# Design review: a minibinder for an M67 family peptidase

The target was an M67 family peptidase from Thermoprotei, possibly a single domain of the full protein.

Target sequence: MGIRKCRKPLKVKKEILNAILCEAKRNSIEICGLLFGTISKESFNVLSYALIRNVENSPISFKMDPREMFSEIIKHRNKSMDIVGLFHSHMTSVAPSTKDLYYMRLWNVPWLIVDRRGNFSAYIIENDELCLVETIVVE

The site combined two helical stretches, Pro66 to Asn78 and Lys99 to Trp107, with loop residues including Lys63 and Met64. A 91-residue minibinder addressed it mainly through helices 2 and 4.

Starting binder: MPDSEEDKELIRAAIAIIKESKRIVRENPVTAKQMQRFFDKLADFVAKNGILEFAEKTKDEELKKEFNEELDEFLDIWTAYLQPPSPSSLQ

A model of the two together, with the target as the first chain:
Amino acid sequence: MGIRKCRKPLKVKKEILNAILCEAKRNSIEICGLLFGTISKESFNVLSYALIRNVENSPISFKMDPREMFSEIIKHRNKSMDIVGLFHSHMTSVAPSTKDLYYMRLWNVPWLIVDRRGNFSAYIIENDELCLVETIVVE
Amino acid sequence: MPDSEEDKELIRAAIAIIKESKRIVRENPVTAKQMQRFFDKLADFVAKNGILEFAEKTKDEELKKEFNEELDEFLDIWTAYLQPPSPSSLQ
Repeated sequence: MGIRKCRKPLKVKKEILNAILCEAKRNSIEICGLLFGTISKESFNVLSYALIRNVENSPISFKMDPREMFSEIIKHRNKSMDIVGLFHSHMTSVAPSTKDLYYMRLWNVPWLIVDRRGNFSAYIIENDELCLVETIVVE
Repeated sequence: MPDSEEDKELIRAAIAIIKESKRIVRENPVTAKQMQRFFDKLADFVAKNGILEFAEKTKDEELKKEFNEELDEFLDIWTAYLQPPSPSSLQ
């Protein structure tokens, strides 16, 4: 049996997912950013995204630029959009790293991990347990 | 148009929120969850009152400098609570 599946999926517009995948493919370092939208009983709805500069400038790690994070959070809060997820890229695998697992406990939203070949998976920690978040791609 | 004193007072209030939050964090052990609550208080005030726009546009260069320095310091503290430590610090 695989990783337990989370009840609440991440719903993302095709154009947003494709833009994130394109950015991952174009870069030799890890990309990262925020997913914005609404949270309902049924899903995490992604309505917008923000690419945030990776200040570590590294193919194996990331740290989002704090000022860019803040600016984007304020901008979206003024549009009544919440953070509904985070994303970053890996060079080789879409499974969360040990470092990722540490920080997933601090966020109550999905983590979307992409690679440079168009693969993607989303994860969340529920009740101290890593869960797969179904990613539903919508038009 | 010259800067309104009301807008500058709002920037000063945001600075005061930042300074109080940093003082508490320095004097008390806080969890990442408690740090997130300090962030949300600042973010709500900044968003509600348009502080980033006022601070960008103000002609009071000393106030702008103070706000940006205080904000950058706070954001560094906040993200340290939210970002993974380096592998060497994990043992």

All structures and outcomes were computed, and none was measured at the bench. Each trial changed the reference, meaning the best design up to that point.

## Trial 1: F39W/D40W/P84W

In binder helix 2, Phe39 lay against target Phe70 and Ile73, and Asp40 paired with target Arg77. The binder's loop residue Pro84 touched target Lys99 and Tyr103.

Predicted binding after F39W/D40W/P84W was about the same, so the reference stood. The binder shifted, with Trp39 keeping the old partners, Trp40 meeting target Ile73 and Arg77, and Trp84 reaching target Ile73, Ile83 and Trp107. Losses elsewhere may have offset the added packing.

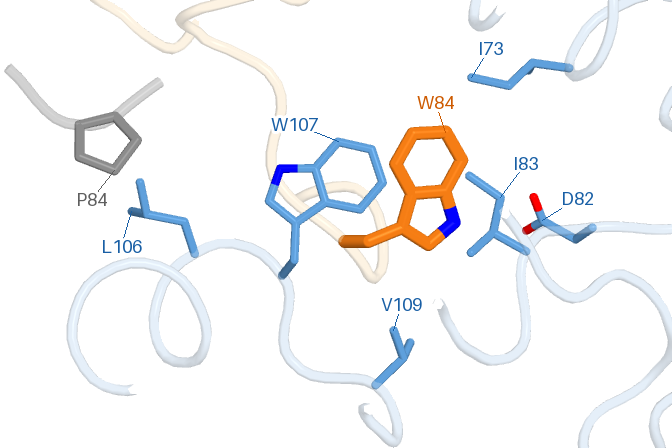
P84W near target Ile73, Ile83 and Trp107, with the old binder overlaid on the new pose (old side chain gray, new orange, target blue). These views use one predicted model apiece and draw its polar contacts as dashes; the text goes by what most predictions agree on, which may be fewer bonds.

## Trial 2: A80D/L82R

In binder helix 4, Ala80 grazed target Tyr103 and Leu82 rested on target Trp107.

Grafting A80D/L82R onto the reference improved its predicted grip, and this became the new reference. Arg82 still packed on Trp107, hydrogen-bonded to it through its own backbone, and bonded to the backbone of target Leu106. Asp80 only brushed target Lys63, while binder Pro84 gained a backbone hydrogen bond to Tyr103. The new bonds plausibly anchored the helix end, though neither change was isolated.

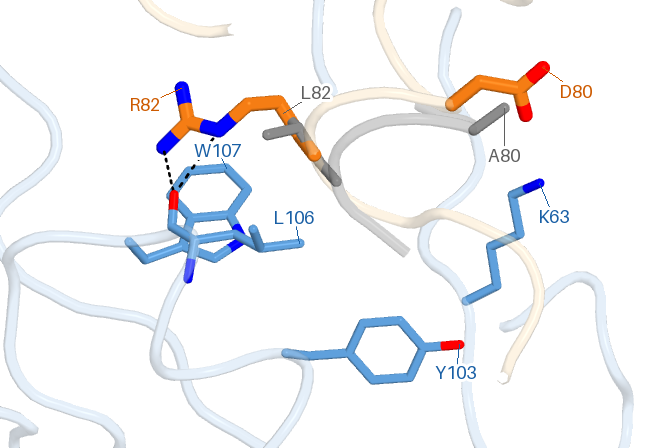
L82R and A80D with target Lys63, Tyr103, Leu106 and Trp107.

## Trial 3: F45Y/R82M/P87K

Binder Phe45, in helix 2, had no lasting target contact. Binder Arg82 held target Leu106 and Trp107, and the loop's Pro87 touched target Tyr102.

For the F45Y/R82M/P87K variant, the modelled interface bound no differently, and the reference stayed. Tyr45 remained uninvolved and Lys87 skimmed target Lys99. Met82 packed on Leu106 and Trp107 and kept the backbone bond, suggesting that a positive charge was unnecessary here.

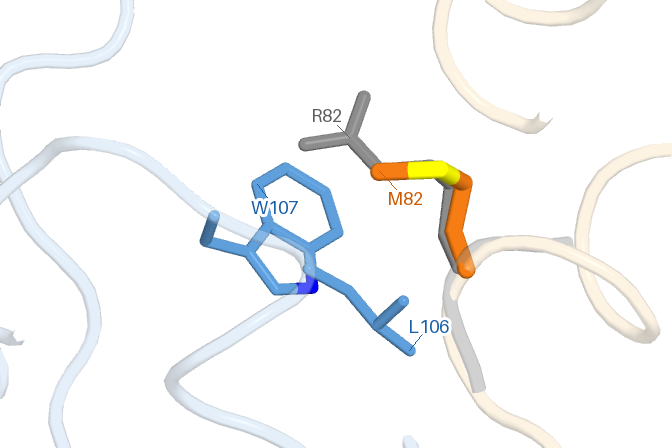
R82M beside target Leu106 and Trp107.

## Trial 4: D80A/R82Q

Binder Asp80 lightly touched target Lys63, while binder Arg82 bonded to target Leu106 and Trp107.

Predicted binding after D80A/R82Q was weaker, and the pair was dropped. Ala80 made no stable contact. Gln82 packed on target Tyr103, Leu106 and Trp107 without hydrogen bonds, and binder Gln83 and Pro84 also lost bonds. That thinner network probably explained the decline.

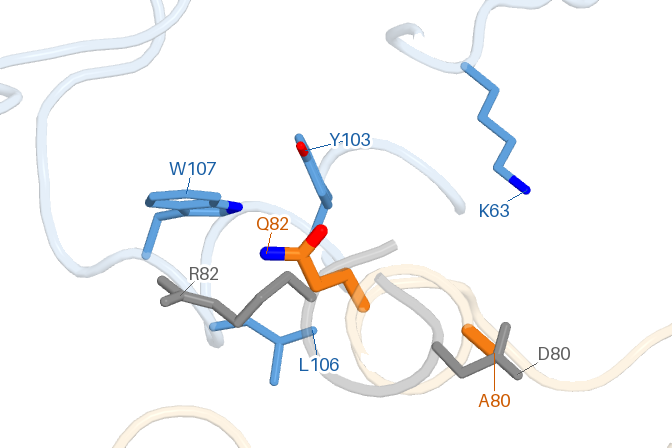
R82Q and D80A with target Lys63, Tyr103, Leu106 and Trp107.

## Trial 5: A43S/D44P/L75I

In binder helix 2, Ala43 grazed target Phe70, Ile74 and Arg77, and Asp44 formed a salt bridge with Arg77. In helix 4, Leu75 covered target Pro66, Arg67 and Phe70.

Adding A43S/D44P/L75I greatly loosened the predicted grip, and the set was discarded. No reliable binding arrangement emerged, so contacts offered no explanation. Proline within a helix was a natural suspect, since it cannot donate a backbone hydrogen bond.

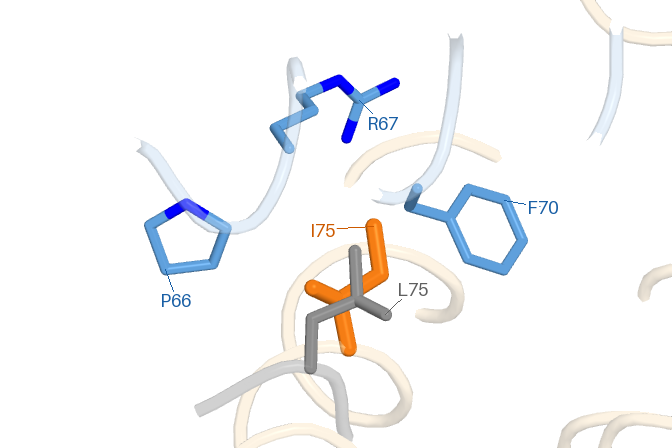
L75I with target Pro66, Arg67 and Phe70.

## Trial 6: K48R/P87Y

Binder Lys48, in helix 2, brushed target Asn78, and binder Pro87 lay on target Tyr102.

The K48R/P87Y interface was predicted to bind much as before, leaving the reference in place. Arg48 and Tyr87 made only glancing contacts, with target Asn78 and Lys99 respectively, so both positions looked peripheral.

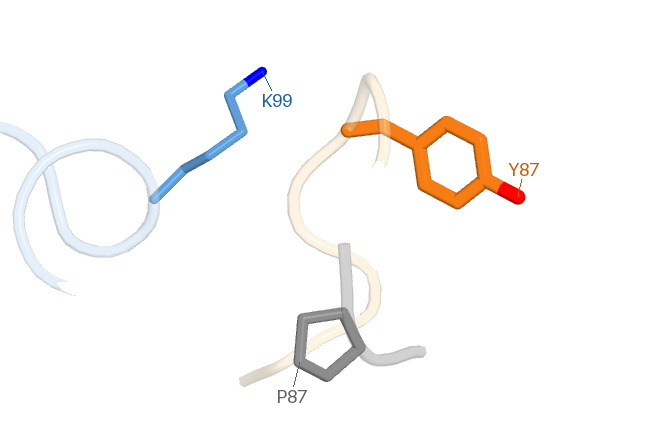
P87Y near target Lys99, with the old binder overlaid on the new pose.

## Trial 7: K48T/N68D

Binder Lys48 sat at the edge of target Asn78, and Asn68 in binder helix 4 hydrogen-bonded to target Arg67.

Computed binding after K48T/N68D was about the same, and neither change was kept. Thr48 stayed marginal. Asp68 replaced the hydrogen bonds with a salt bridge to Arg67, apparently an even trade.

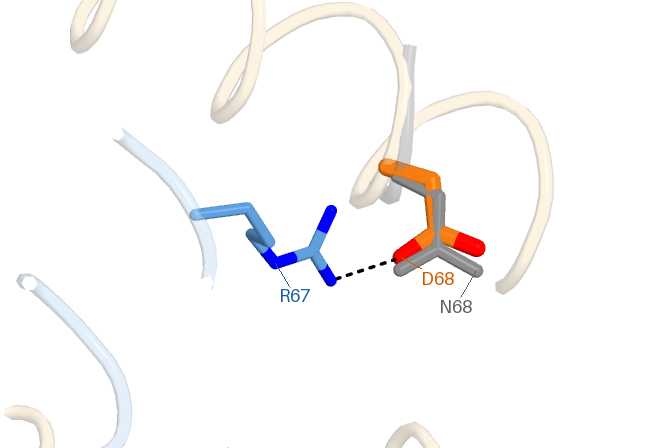
N68D beside target Arg67.

## Trial 8: A43M/V46L/R82L

Binder Ala43 skimmed target Phe70, Ile74 and Arg77, and its helix neighbor Val46 packed on the first two. Binder Arg82 engaged target Leu106 and Trp107.

Grafting on A43M/V46L/R82L sharply loosened the modelled grip, so the reference held. Met43 packed broadly, but Leu46 lost Ile74, and Leu82 made no hydrogen bonds. Crowding along helix 2 or the missing bonds could have been responsible.

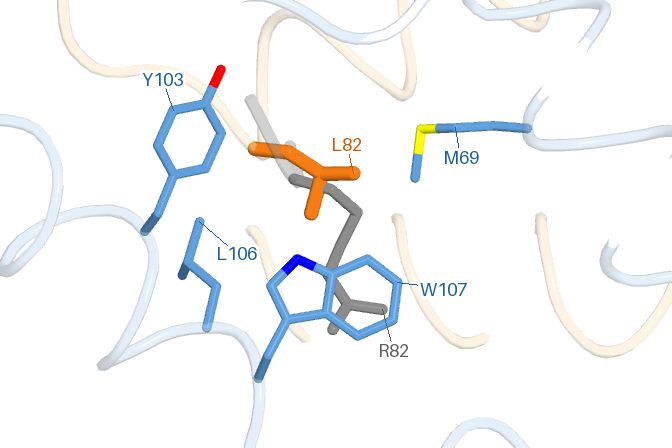
R82L with target Met69, Tyr103, Leu106 and Trp107.

## Trial 9: L71F/R82M

Leu71 in binder helix 4 packed on target Arg67 and Phe70, and binder Arg82 held target Leu106 and Trp107.

For L71F/R82M, the interface was predicted to bind far worse, and the variant was set aside. Phe71 kept its partners, but binder Val46 lost target Ile74 and binder Ala47 lost target Arg77. Met82 behaved as in trial 3, where it was tolerated, so the rigid ring at 71 was the likelier cause.

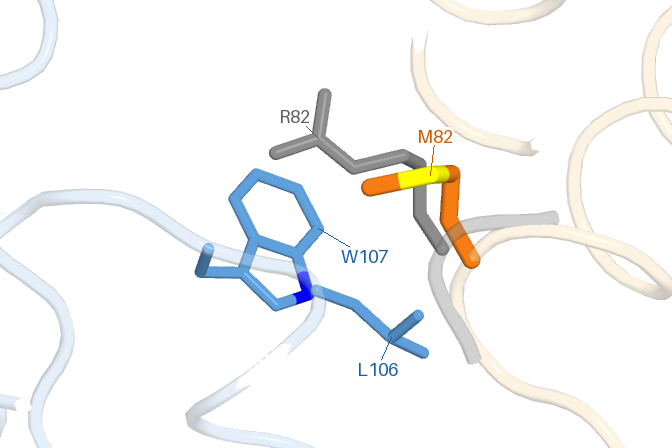
R82M with target Leu106 and Trp107.

## Trial 10: T79S/R82M/P84G

Thr79 in binder helix 4 touched target Pro66, and binder Arg82 bonded to target Leu106 and Trp107. Binder Pro84 packed on target Tyr102, Tyr103 and Leu106, with a backbone bond to Tyr103.

Predicted binding after T79S/R82M/P84G was stronger, and all three changes entered the reference. Ser79 kept Pro66, and Met82 packed on Leu106 and Trp107. Gly84 turned its backbone bond to target Lys63, which also formed a salt bridge with binder Asp80. Glycine's flexibility may have let the helix end settle, but the gain belonged to the set.

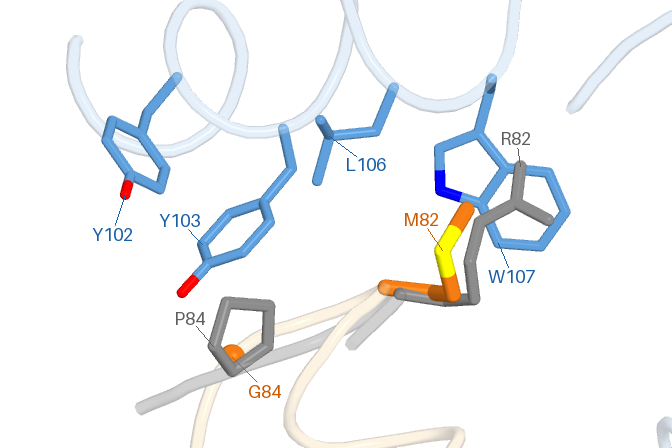
R82M and P84G with target Tyr102, Tyr103, Leu106 and Trp107.

## Trial 11: A43W/D72E

Binder Ala43 lightly touched target Phe70, Ile74 and Arg77, and Asp72 in binder helix 4 paired with target Arg67.

Adding A43W/D72E greatly loosened the predicted grip, and both were dropped. Glu72 kept the salt bridge and Trp43 packed on target Phe70, Ile73 and Ile74, but binder Leu71 lost Arg67. As in trial 8, a larger hydrophobic residue at 43 may have disturbed the fit.

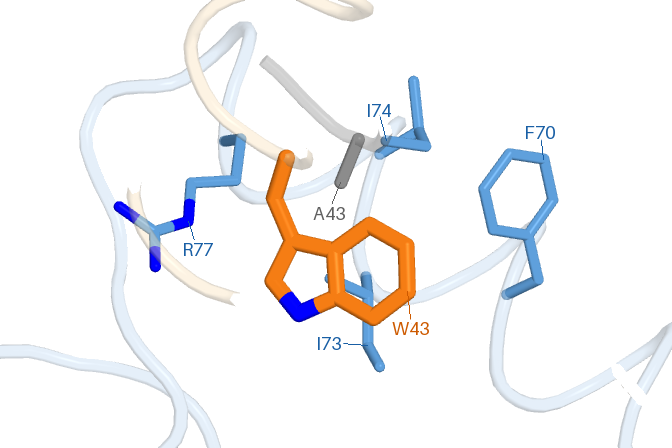
A43W with target Phe70, Ile73, Ile74 and Arg77.

## Trial 12: Q83L/S86F

Gln83, ending binder helix 4, packed on target Lys63, Met64 and Met69 and bonded to the Met64 backbone. The binder's loop residue Ser86 brushed Lys63.

For Q83L/S86F, the modelled interface bound no differently, so the reference stayed. Leu83 entered a hydrophobic cluster including target Met69, Trp107 and Trp111, and Phe86 met target Thr98, Lys99 and Tyr102. Lost hydrogen bonds from binder positions 83 and 84 perhaps cancelled this packing.

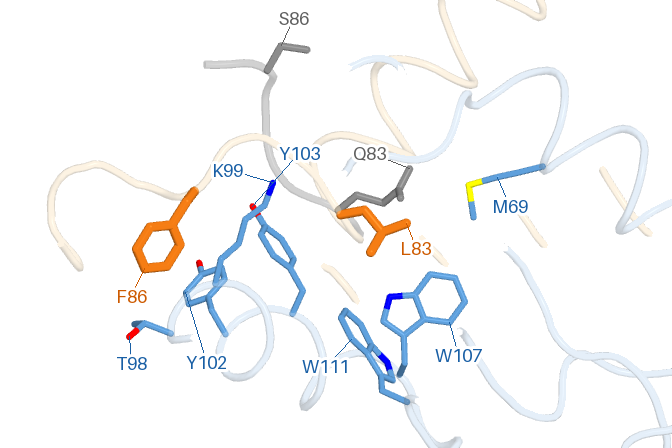
Q83L and S86F with target Met69, Thr98, Lys99, Tyr102, Trp107 and Trp111.

## Trial 13: S79T/M82K/P87D

Binder Ser79, Met82 and Pro87 contacted target Pro66, the Leu106 and Trp107 pair, and Glu56, respectively.

Computed binding after S79T/M82K/P87D was weaker, and the set was not kept. Thr79 retained Pro66, Lys82 bonded much as arginine had, and Asp87 left the target. Repulsion from Glu56 was conceivable, but the contacts gave no clear cause.

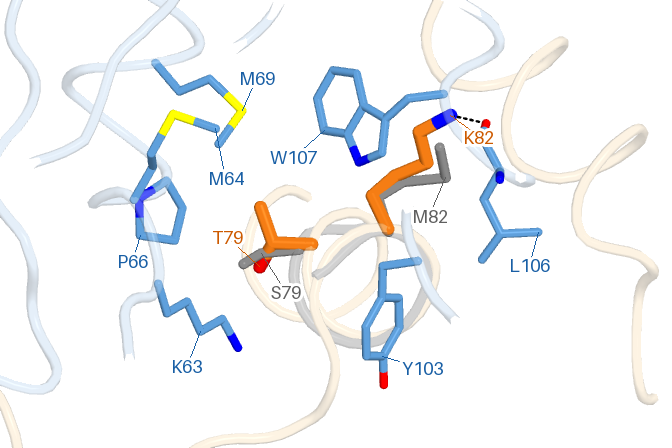
M82K and S79T with target Pro66, Tyr103, Leu106 and Trp107.

## Trial 14: L52G/L71F/L75V

Leu52 in binder helix 3 covered target Phe70 and Ile74. Binder Leu71 and Leu75 both packed on target Arg67 and Phe70, with Leu75 also on Pro66.

Grafting on L52G/L71F/L75V loosened the predicted grip, leaving the reference unchanged. Gly52 lost contact, and both Phe71 and Val75 lost Arg67. Poorer hydrophobic coverage probably outweighed a new salt bridge from binder Asp76 to Arg67.

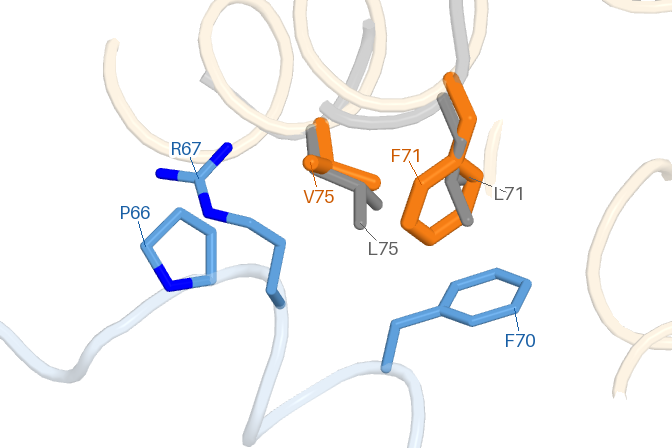
L75V and L71F with target Pro66, Arg67 and Phe70.

## Trial 15: Y81L/Q83R

Tyr81 in binder helix 4 grazed target Tyr103 and Leu106, while binder Gln83 sat against target Lys63, Met64 and Met69.

The Y81L/Q83R interface was predicted to bind worse, and the pair was dropped. Leu81 only brushed Leu106. Arg83 gained a salt bridge to target Glu56 but left both methionines, and binder Gly84 lost its bond to Lys63. The charge pair seemed a poor substitute for that packing.

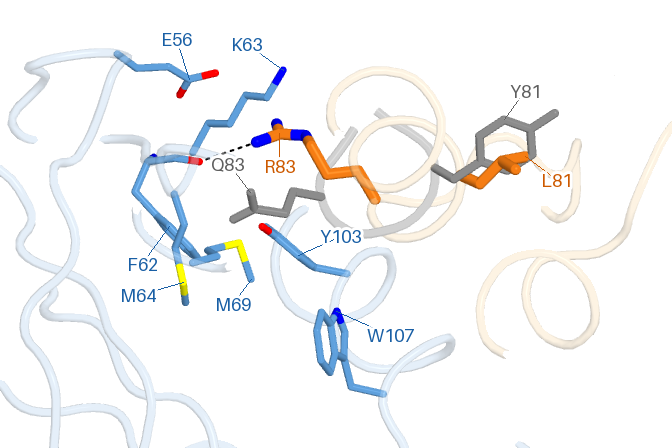
Q83R and Y81L with target Glu56, Lys63, Met64, Met69 and Tyr103.

## Trial 16: K41R/E53D

Neither Lys41 in binder helix 2 nor Glu53 in helix 3 touched the target consistently.

Predicted binding after K41R/E53D was about the same, and the reference stood. Both replacements kept their charge and stayed off the interface, which likely explained the indifference.

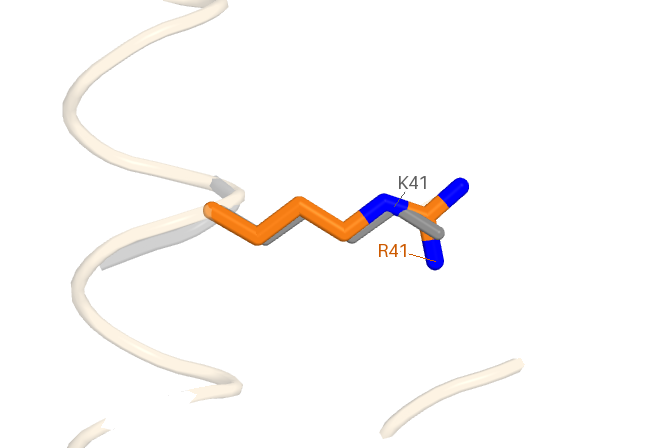
K41R, with no target residue close enough to draw.

## Trial 17: S79E/M82Y/G84W

Binder Ser79 touched target Pro66, binder Met82 held target Leu106 and Trp107, and binder Gly84 bonded to target Lys63.

Adding S79E/M82Y/G84W sharply loosened the modelled grip, and all three were discarded. The binder shifted, with Trp84 against target Met69, Leu86 and Trp107, and Tyr82 keeping only Trp107 packing. Glu79 displaced binder Asp80 as the partner of Lys63. Losing the hydrogen bonds of binder positions 82 to 84 probably mattered.

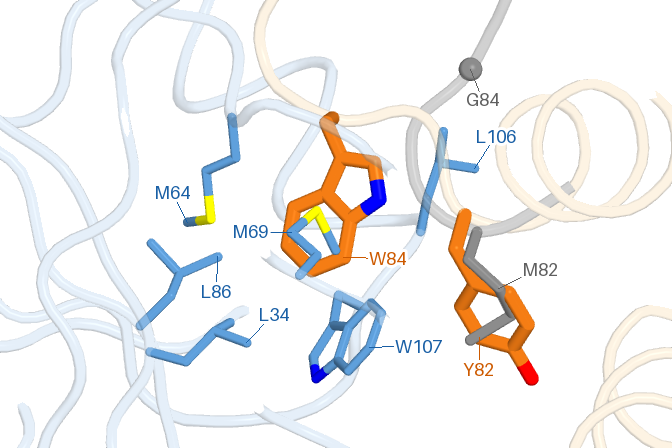
G84W and M82Y near target Met69, Leu86, Leu106 and Trp107, with the old binder overlaid on the new pose.

## Trial 18: A43E/L71K/D76Y

Binder Ala43 skimmed target Phe70, Ile74 and Arg77, and binder Leu71 packed on target Arg67 and Phe70. Asp76 in binder helix 4 grazed target Pro66.

For A43E/L71K/D76Y, the interface was predicted to bind no differently, so the reference remained. Glu43 packed broadly and paired with Arg77, Lys71 kept Phe70, and Tyr76 met Pro66 and bonded to Arg67. Binder Asp40 and Asp72 lost their salt bridges, suggesting an even exchange. Size alone evidently did not rule out a residue at 43.

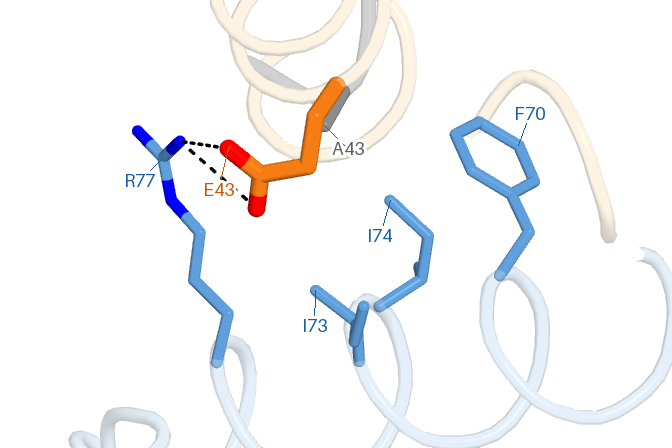
A43E with target Phe70, Ile73, Ile74 and Arg77.

## Trial 19: D44N/V46N

Binder Asp44 paired with target Arg77, and binder Val46 packed on target Phe70 and Ile74.

Predicted binding after D44N/V46N was weaker, and neither was kept. Asn44 offered only a hydrogen bond, while Asn46 placed a polar amide against the same hydrophobic pair. Either could have caused the decline.

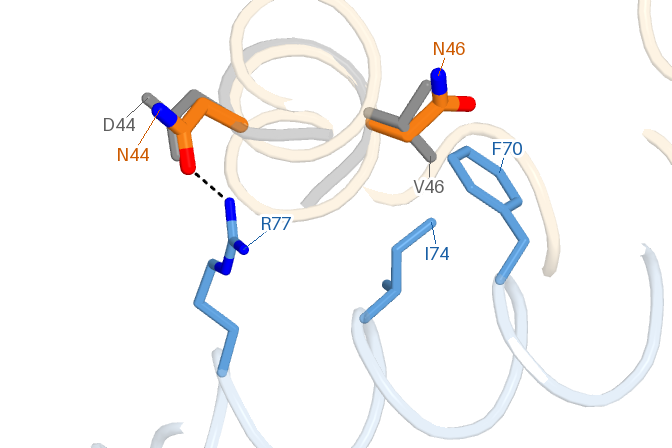
V46N and D44N with target Phe70, Ile74 and Arg77.

## The best design

The trial 10 design was best overall, carrying T79S/A80D/L82M/P84G relative to the start. Its predicted binding was far better than the start's, and its interface was modelled with confidence.

Final binder: MPDSEEDKELIRAAIAIIKESKRIVRENPVTAKQMQRFFDKLADFVAKNGILEFAEKTKDEELKKEFNEELDEFLDIWSDYMQGPSPSSLQ

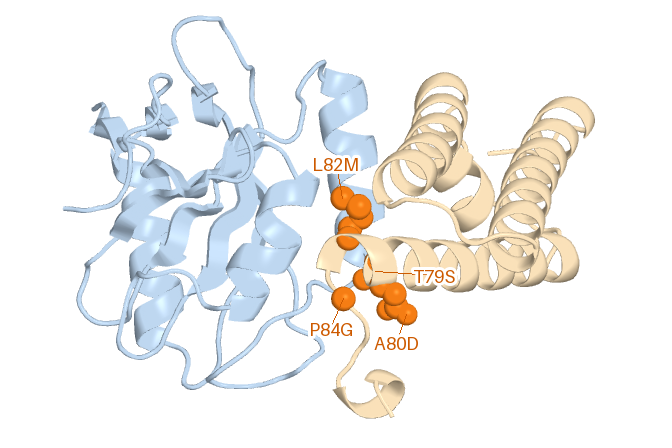
The final complex, with the target pale blue, the binder pale orange and changed side chains as orange spheres.

## What the target wanted

The predictions favored hydrophobic coverage of target Phe70 and Ile74, centered on binder Phe39, Leu42, Val46, Ala47, Leu52, Leu71 and Leu75. Acidic partners flanked this patch: binder Asp40 and Asp44 for target Arg77, Asp72 for target Arg67, and Asp80 for target Lys63.

Both gains came around the end of helix 4. There the predictions favored methionine or arginine at binder position 82, against target Leu106 and Trp107, and glutamine or leucine at 83, against target Met64 and Met69. The best combination also had small residues at 79 and 84.

Although these changes were never tested alone, the predictions argued against large hydrophobic residues at binder position 43, proline at 44, a polar residue at 46, phenylalanine at 71 and trimming the leucines at 52 and 75. Extra contacts brought no predicted benefit when they displaced existing hydrogen bonds or salt bridges.